# Nanobody variants against the archaeal DNA/RNA-binding protein Alba

Target sequence: MSAQPSSIYIGKKPLLNYVLAAMINFNSGVDTVILKARGNMIGKAVDVARMVIERMLNTVKIEDIKIDSEFIEQEGGGKRRVSTIEITLKHELA

Starting nanobody, numbered sequentially along the chain: QVQLQESGGGLVQTGGSLRLSCKASGRIFIIYIMAWSRQAPGKQREFVASINPVDGNTYYSGSVKGRFTVSRDNAKETVYLQMNDLKPEDSAVYYCAAKLPDLGDLVKGGKTYWGRGTQVTVSS

Predicted complex (target, then binder):
């Protein structure tokens, strides 16, 4: 049985911190890491995925990409739709 | 687990140079802060130099800054300490260390892995 996937929620921390966090998860024995982001953080999540693959010497692959949307509450009431992404990275044994 | 093996120590005269190597094995090397510490007889182990895996930045103790250079070769899973202008007070057992960086709530810091050390002796 494989280890449970780990999720990393992309936010305001420096880009390289998310890259290193994903790599550390893979080093711990987890074979699957899911990068989750919404709105203006989606591009950053793509950057994280690309850099993880490069630094792991292509032993990590993108297994799946899910694109969706969700509603978030606005200041003063009401809701706004934002885009979401889930990028599933898989560490393949070579 | 990370296993660390230092080499390159020896006897050298004041003003001389040595290059220490530390070969890492086990887990993925490129995620670790790699560091050198040293311990002289009867003294506490003290920090010498480190190199950060995230940005590649190096840090040195005041006593070695300008004389020692730490570097890493990720392909060889090896960290180096180039020691120039050696002084008798640099004599010590030099230890290689590896530690996961503290990334706040993304990653808790981990234990430090230590090598067995390599003796450096600087004669007058």
């Amino acid at each position: 049985m494989s280890a449970q996937p780990s999720s990393i929620y992309i936010g305001k921390k420096p880009l390289l911190n998310y890259v290193l966090a994903a790599m550390i998860n893979f080093n711990s024995g987890v074979d699957t890491v899911i990068l989750k982001a919404r709105g203006n953080m989606i591009g950053k999540a793509v950057d994280v995925a690309r850099m993880v693959i490069e630094r792991m010497l292509n032993t990590v692959k993108i297994e799946d990409i899910k694109i969706d949307s969700e509603f978030i509450e606005q200041e003063g009431g009401g809701k706004r739709r934002v885009s979401t992404i889930e990028i599933t990275l898989k560490h393949e044994l070579a | 687990q990370v296993q660390l093996q230092e080499s390159g120590g020896g006897l050298v005269q004041t003003g001389g140079s040595l290059r220490l190597s530390c070969k890492a094995s086990g887990r993925i090397f490129i995620i670790y802060i790699m560091a050198w510490s040293r311990q002289a007889p009867g003294k506490q182990r003290e920090f010498v130099a480190s190199i950060n895996p995230v940005d590649g930045n190096t840090y040195y103790s005041g006593s070695v800054k300008g004389r020692f250079t730490v570097s890493r070769d990720n392909a060889k899973e090896t960290v180096y300490l180039q020691m120039n202008d050696l002084k008798p007070e640099d004599s010590a057992v030099y230890y290689c260390a590896a530690k996961l960086p503290d990334l706040g709530d993304l990653v808790k810091g981990g234990k430090t892995y230590w090598g067995r050390g390599t003796q450096v002796t600087v004669s007058s």

All structures and effects on binding described here were computed from models of the complex, not measured.

## 1. Asn52Ser, Val54Gly and Leu100Tyr

In the binder's CDR2, Asn52 had no steady contact and Val54 rested against target Leu20, while Leu100 in CDR3 lay on target Ile24. The calculation showed no clear preference for the variant, and the starting design remained the running best. Ser52 stayed uninvolved, Gly54 only grazed target Leu16 and Leu20, and Tyr100 kept Ile24 while adding a hydrogen bond to target Asn27. That bond may have offset the lost packing.

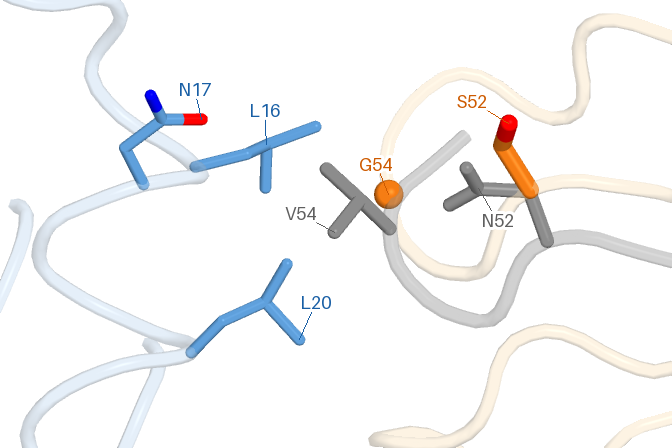
Val54Gly and Asn52Ser with target Leu16, Asn17 and Leu20, showing old side chains in gray, new ones in orange and target residues in blue. Each close-up shows one of several predicted models, with close polar atoms joined by dashes; only those that persist from model to model count as bonds in the text.

## 2. Val54Gly, Leu100Tyr and Val107Trp

Binder Val54 touched target Leu20, Leu100 touched Ile24, and Val107 in CDR3 lay across Ala21 and Ile24. The variant was a predicted gain and became the running best. Trp107 covered target Ile24 and Asn25, and Tyr100 again bonded to Asn27. Gly54 made only faint contacts, and binder Ile31 lost target Leu20. Comparison with variant 1 suggested that the broad indole ring helped, although the two also differed at position 52.

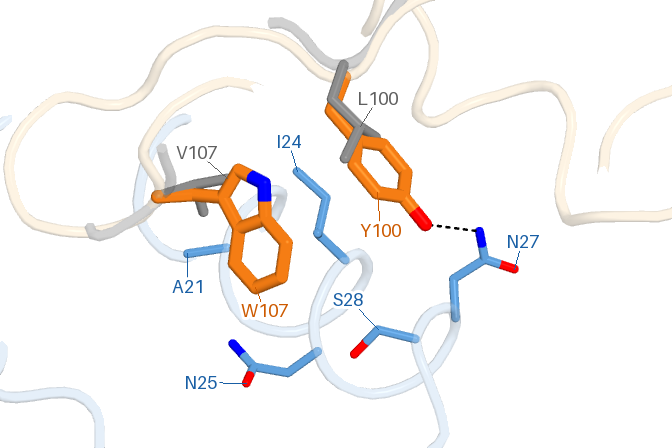
Val107Trp and Leu100Tyr with target Ala21, Ile24, Asn25, Asn27 and Ser28.

## 3. Ile31Val, Leu103Gln and Leu106Phe

Ile31 in CDR1 met target Met23, Ile24 and Asn27. In CDR3, Leu103 met target Asn17, Leu20 and Ala21, and Leu106 met Lys13, Asn17, Tyr18 and Ala21. The calculation strongly disfavored these swaps and found no reliable placement for the binder. Shortening one hydrophobic side chain, making another polar and enlarging a third could each have spoiled the fit.

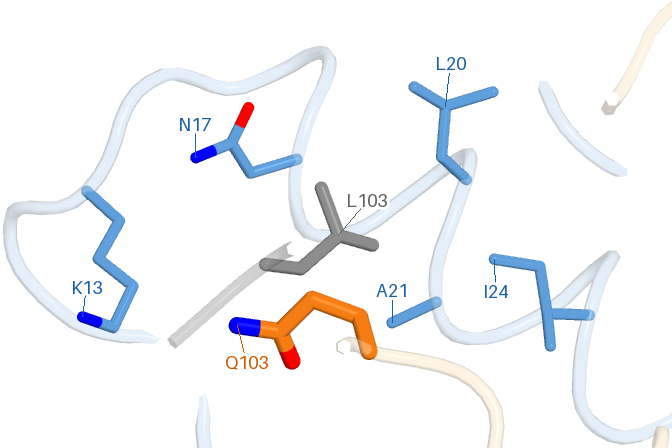
Leu103Gln, laid onto the earlier design's pose, with target Asn17, Leu20 and Ala21.

## 4. Ile31Phe, Asp55Thr and Leu103Phe

Binder Ile31 and Leu103 together covered the target helix from Asn17 to Asn27, while Asp55 in CDR2 brushed target Leu16. A large predicted loss followed, and the binder's position was uncertain. The rigid phenyl rings may have been too bulky for sites that held branched aliphatic chains, but losing the aspartate could also have mattered.

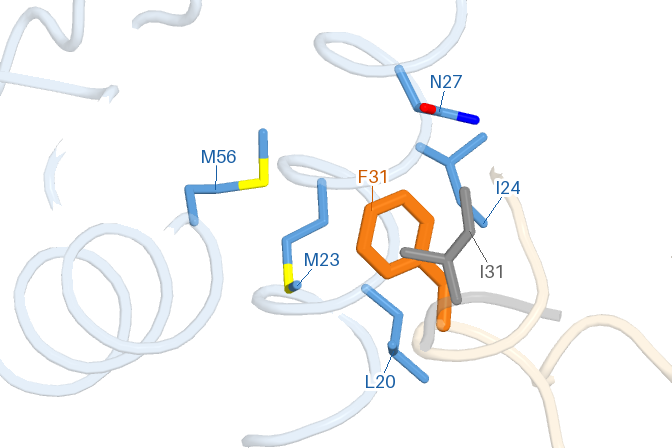
Ile31Phe with target Leu20, Met23, Ile24 and Asn27.

## 5. Tyr100Arg

Binder Tyr100 rested on target Ile24 and hydrogen-bonded to Asn27. This swap was disfavored by the calculation, which gave no dependable model of the complex. Arginine can donate hydrogen bonds, but its flexible, charged chain was probably a poor substitute for a ring beside a hydrophobic residue.

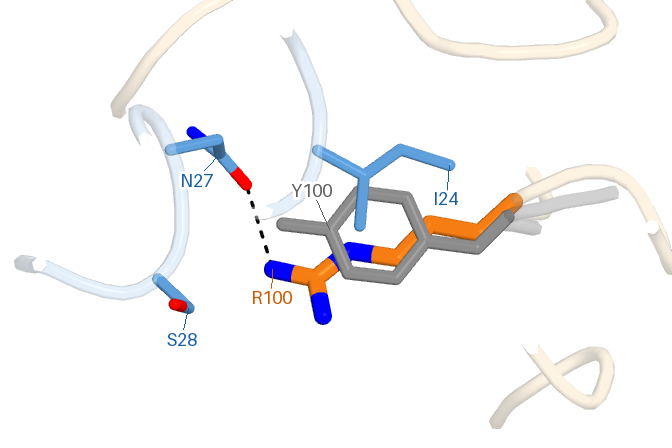
Tyr100Arg with target Ile24, Asn27 and Ser28.

## 6. Pro53Leu

Pro53 in the binder's CDR2 sat against target Leu20. Replacing it brought a large predicted loss, with no trustworthy binding geometry. Leucine is also hydrophobic, so the likely cause was its greater bulk or the loss of proline's restraint on the loop.

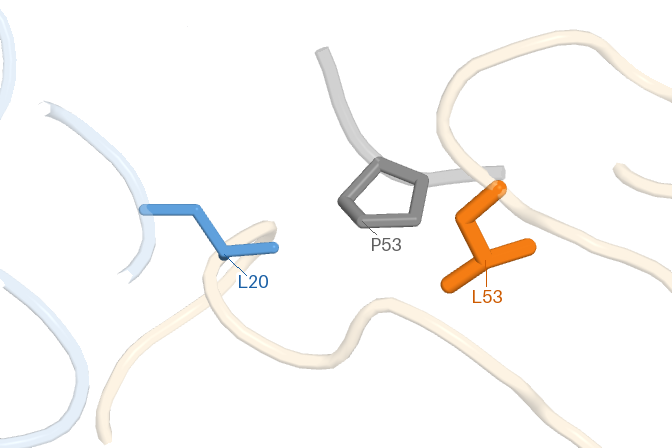
Pro53Leu with target Leu20.

## 7. Arg27Leu, Ile28Leu and Asn52Ser

In CDR1, Arg27 leaned on target Asn27 and hydrogen-bonded to its backbone. Binder Ile28 touched target Asn27 and Met56 and bonded to Asn27 through its own backbone, while Asn52 had no steady partner. The calculation strongly favored the variant, which became the running best.

Leu27 and Ser52 made no steady contact, and Leu28 only skimmed target Met23, Asn27 and Met56. Binder Ile31, however, regained target Leu20. CDR1 may have settled into a better position, but the contacts did not fully explain so large a change, and no swap could be credited alone.

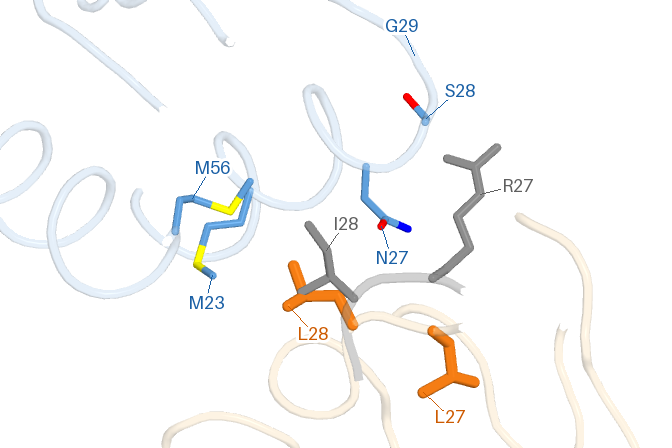
Ile28Leu and Arg27Leu with target Met23, Asn27, Ser28 and Met56.

## 8. Pro53Val

Binder Pro53 still lay against target Leu20. Valine there gave a predicted loss, though a smaller one than leucine had. Val53 kept the Leu20 contact, so touching that residue was apparently not enough. Both results fitted a role for proline's compact ring in shaping CDR2.

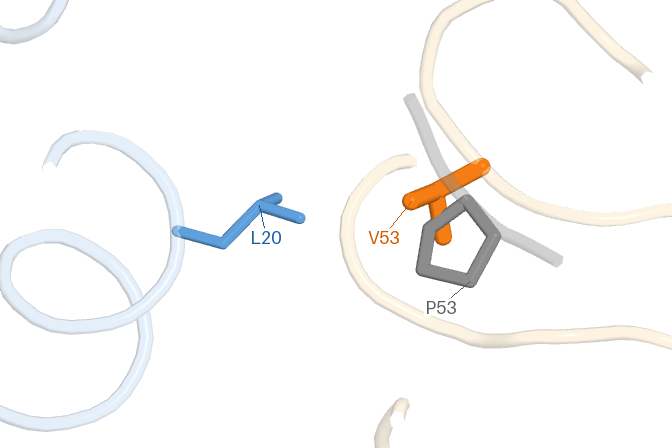
Pro53Val with target Leu20.

## 9. Ile33Glu

Ile33, in the binder's CDR1, had no steady contact with the target. The swap was favored by the calculation and was carried into the running best. Glu33 had no steady partner either, so the contacts offered no explanation. An effect on the neighboring loops or on overall charge was possible.

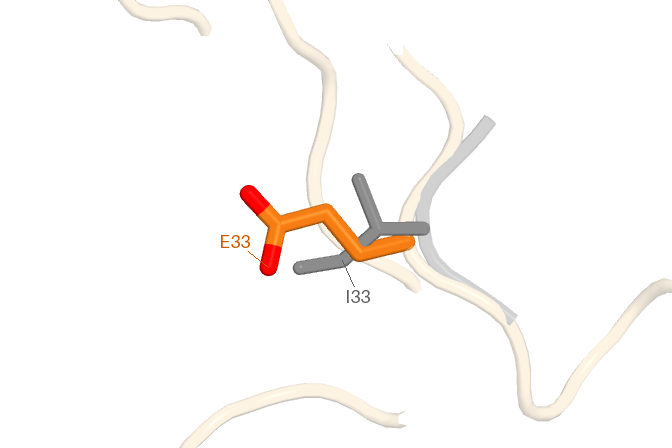
Ile33Glu, with no target residue close enough to be drawn.

## 10. Asp55Gly

Binder Asp55 made only a glancing contact with target Leu16. Changing it to glycine produced a large predicted loss. Gly55 had no steady contact, but so faint a touch hardly accounted for the result. Aspartate often stabilizes turns, and it may have supported CDR2 here, where the swap left consecutive glycines at 54 to 56.

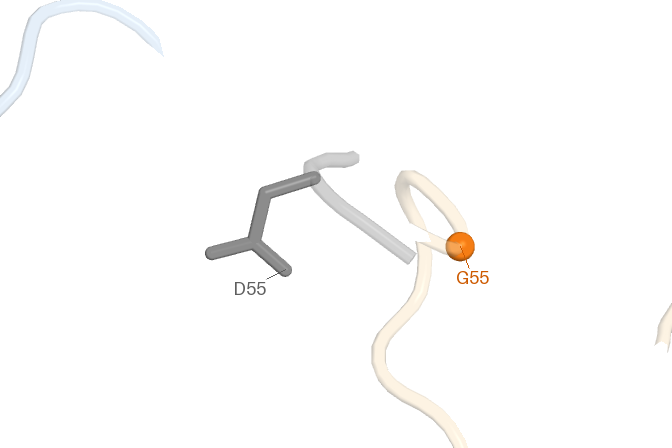
Asp55Gly, with the old binder laid onto the new pose and no target residue close enough to be drawn.

## 11. Ile31Tyr

Binder Ile31 nestled among target Leu20, Met23, Ile24 and Asn27. Tyrosine was strongly disfavored by the calculation, and the binder could not be placed with confidence. This lone swap suggested that the largely hydrophobic site could not accommodate a long, hydroxyl-tipped ring, consistent with the phenylalanine in variant 4.

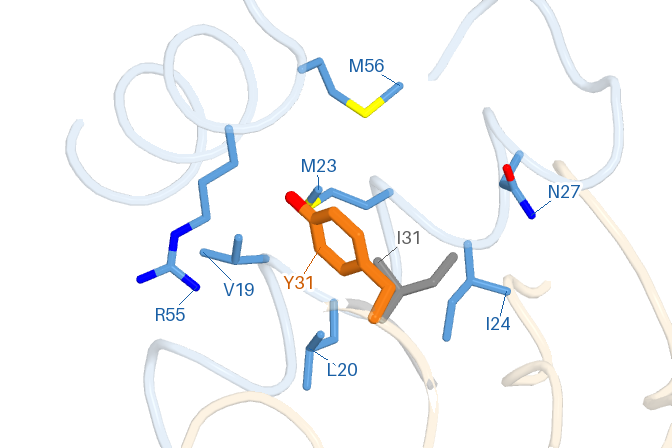
Ile31Tyr, laid onto the earlier design's pose, with target Leu20, Met23, Ile24 and Asn27.

## 12. Tyr100Leu, Leu106Val and Trp107Val

In the running best, Tyr100 lay on target Ile24 and bonded to both Asn27 and Ser28. Binder Leu106 spanned target Lys13, Asn17, Tyr18 and Ala21, and Trp107 covered Ile24 and Asn25. The result was a large predicted loss.

Leu100 kept Ile24 without the hydrogen bonds, Val106 retained only Lys13 and Ala21, and Val107 traded Asn25 for Ala21. Binder Tyr32 also lost its bond to target Asn27. The smaller side chains probably cost both surface coverage and polar anchoring.

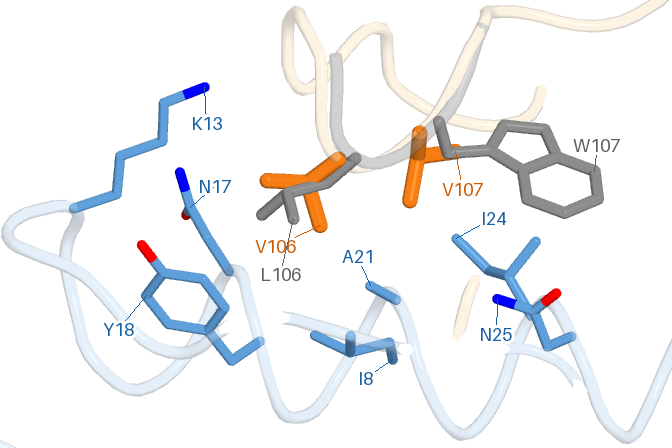
Leu106Val and Trp107Val with target Lys13, Asn17, Tyr18, Ala21, Ile24 and Asn25.

## 13. Ile31Tyr, Leu103Ile and Leu106Phe

Binder Ile31 occupied its site between target Leu20 and Asn27, Leu103 touched Leu20 and Ala21, and Leu106 reached from Lys13 to Ala21. The calculation strongly disfavored the combination and settled on no credible arrangement of the partners. Ile31Tyr had done the same alone, so little could be learned about the CDR3 swaps.

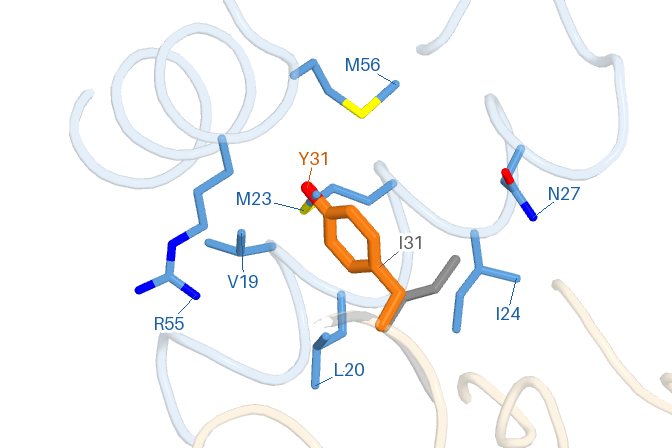
Ile31Tyr, laid onto the earlier design's pose, with target Leu20, Met23, Ile24 and Asn27.

## 14. Gly54Val, Tyr100Leu and Trp107Val

These swaps restored starting residues. Binder Gly54 had grazed target Leu16, while Tyr100 and Trp107 shared Ile24 and reached Asn25, Asn27 and Ser28 between them. The predicted loss was large. Val54 gained packing against target Leu16 and Leu20, and Val107 again exchanged Asn25 for Ala21, but the hydrogen bonds from binder positions 100 and 32 disappeared. Extra CDR2 contact apparently could not make up for the missing CDR3 aromatics.

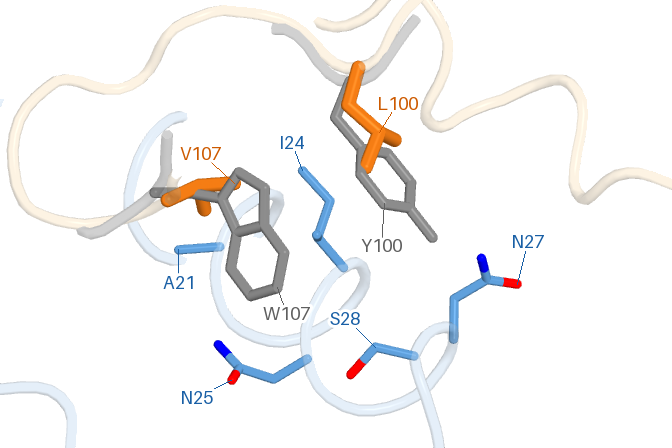
Tyr100Leu and Trp107Val with target Ala21, Ile24, Asn25, Asn27 and Ser28.

## 15. Tyr32Asn

Tyr32 in CDR1 hydrogen-bonded to target Asn27. The swap was strongly disfavored by the calculation. Asn32, polar but much shorter, made no steady contact. Binder Ile30 lost target Met23, and Ile31 lost Met23 and Asn27, although Leu28 moved onto those residues and Trp107 reached target Ser28. The tyrosine therefore seemed to help position CDR1 as well as supply a bond.

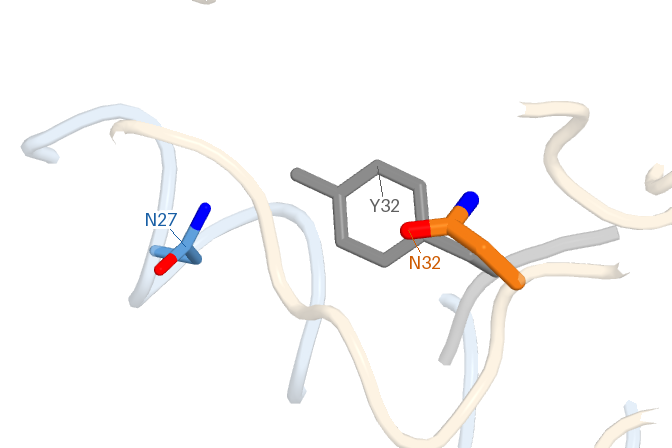
Tyr32Asn with target Asn27.

## 16. Gly54Val, Tyr100Leu and Leu106Val

Binder Gly54 lay lightly against target Leu16, Tyr100 engaged Ile24, Asn27 and Ser28, and Leu106 covered Lys13, Asn17, Tyr18 and Ala21. Together the swaps gave a large predicted loss and left the binding mode unresolved. Retaining Trp107 was not enough, perhaps because CDR3 had lost both a hydrogen-bonding group and hydrophobic reach.

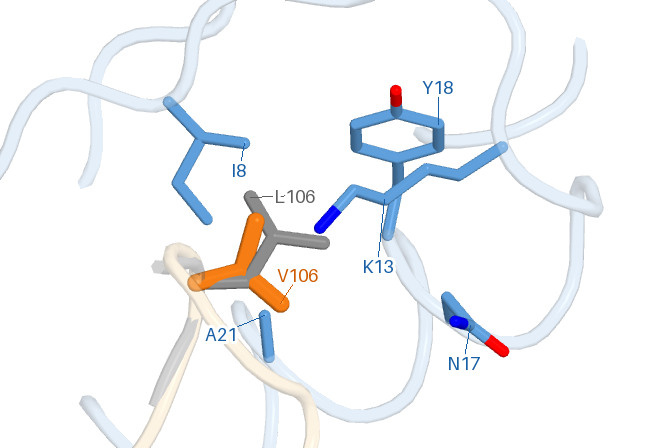
Leu106Val with target Lys13, Asn17, Tyr18 and Ala21.

## 17. Ile30Phe, Ile31Leu and Asp55Tyr

Ile30 in CDR1 touched target Met23, Ile31 met Leu20, Met23, Ile24 and Asn27, and Asp55 brushed Leu16. The calculation strongly disfavored this variant. Phe30 shifted to target Leu20 and Arg55, Leu31 lost Leu20, and binder Tyr55 found no steady partner. The bonds from Tyr32 to target Asn27 and from Tyr100 to Ser28 also vanished. Reshaping CDR1 may have misaligned the tyrosines, though removing Asp55 was an equally plausible cause of the loss.

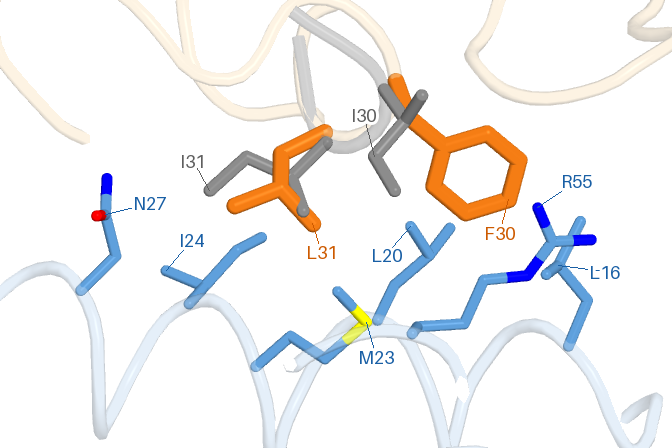
Ile31Leu and Ile30Phe with target Leu20, Met23, Ile24, Asn27 and Arg55.

## 18. Ile31Pro

Binder Ile31 bridged target Leu20, Met23, Ile24 and Asn27. Proline brought a large predicted loss. It reached only Met23 and Ile24, and although binder Leu28 picked up target Asn27, Tyr100 lost its bond to Ser28 and Pro101 left Ile24. The short ring probably underfilled the site and altered the backbone, with effects extending to CDR3.

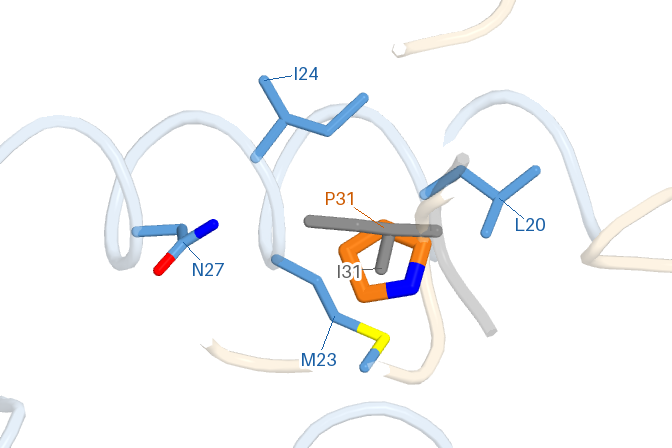
Ile31Pro with target Leu20, Met23, Ile24 and Asn27.

## 19. Tyr32Phe, Tyr100Leu and Leu106Val

Binder Tyr32 and Tyr100 both bonded to target Asn27, with Tyr100 also engaging Ser28 and Ile24. Leu106 lay against target Lys13, Asn17, Tyr18 and Ala21. The variant was strongly disfavored by the calculation.

Phe32 made no steady contact, Leu100 kept only Ile24, and Val106 lost Asn17. Binder Leu28 gained target Asn27, but Ile31 lost Leu20 and Trp107 lost Asn25. Removing both tyrosine hydroxyls probably contributed, though it could not be separated from the reduced packing.

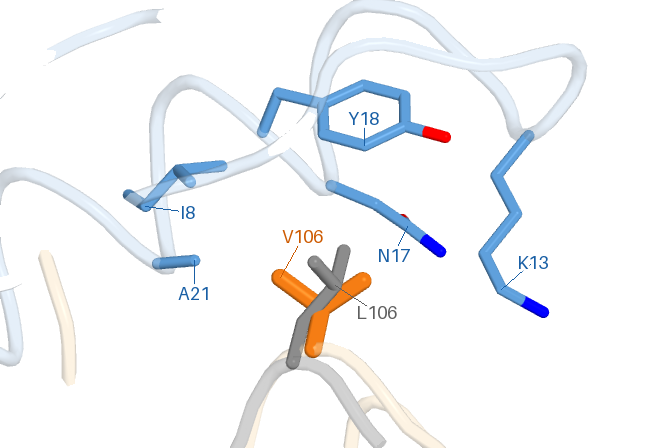
Leu106Val with target Lys13, Asn17, Tyr18 and Ala21.

## The overall best design

Variant 9 was the best overall, with a confidently modelled interface and a large predicted gain over the start. It carried Val54Gly, Leu100Tyr and Val107Trp from variant 2, Arg27Leu, Ile28Leu and Asn52Ser from variant 7, and Ile33Glu.

Final sequence: QVQLQESGGGLVQTGGSLRLSCKASGLLFIIYEMAWSRQAPGKQREFVASISPGDGNTYYSGSVKGRFTVSRDNAKETVYLQMNDLKPEDSAVYYCAAKYPDLGDLWKGGKTYWGRGTQVTVSS

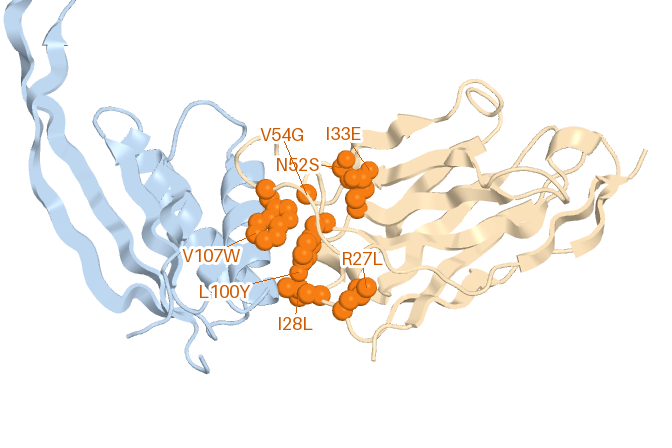
The whole final complex, with the target in pale blue, the binder in pale orange and side chains that differ from the start as orange spheres.

## What this target wants from a binder

The predictions favored close aliphatic packing on the target helix face formed by Leu20, Ala21, Met23 and Ile24. Binder Ile31 was central, supported by Ile30 on Met23, Pro53 on Leu20, Pro101 on Ile24, and Leu103 on Leu20 and Ala21. Leu106 extended the coverage to target Lys13, Asn17 and Tyr18, beside a salt bridge from binder Asp105 to Lys13 that no swap tested.

Toward the other end of the helix, the calculation favored aromatic side chains with hydrogen-bonding groups. Binder Tyr32 and Tyr100 bonded to target Asn27, Tyr100 also reached Ser28, and Trp107 covered Ile24 and Asn25. Glu33 was favored too, despite having no steady contact.

The clearest things to avoid, each a predicted loss on its own, were tyrosine or proline at binder position 31, asparagine at 32, leucine or valine at 53, glycine at 55 and arginine at 100. Variants that replaced Leu103, Leu106 or Trp107 were also disfavored, but always included other swaps. Overall, the predictions favored a snug hydrophobic center flanked by polar anchors, with the residues likely to shape CDR2 left intact.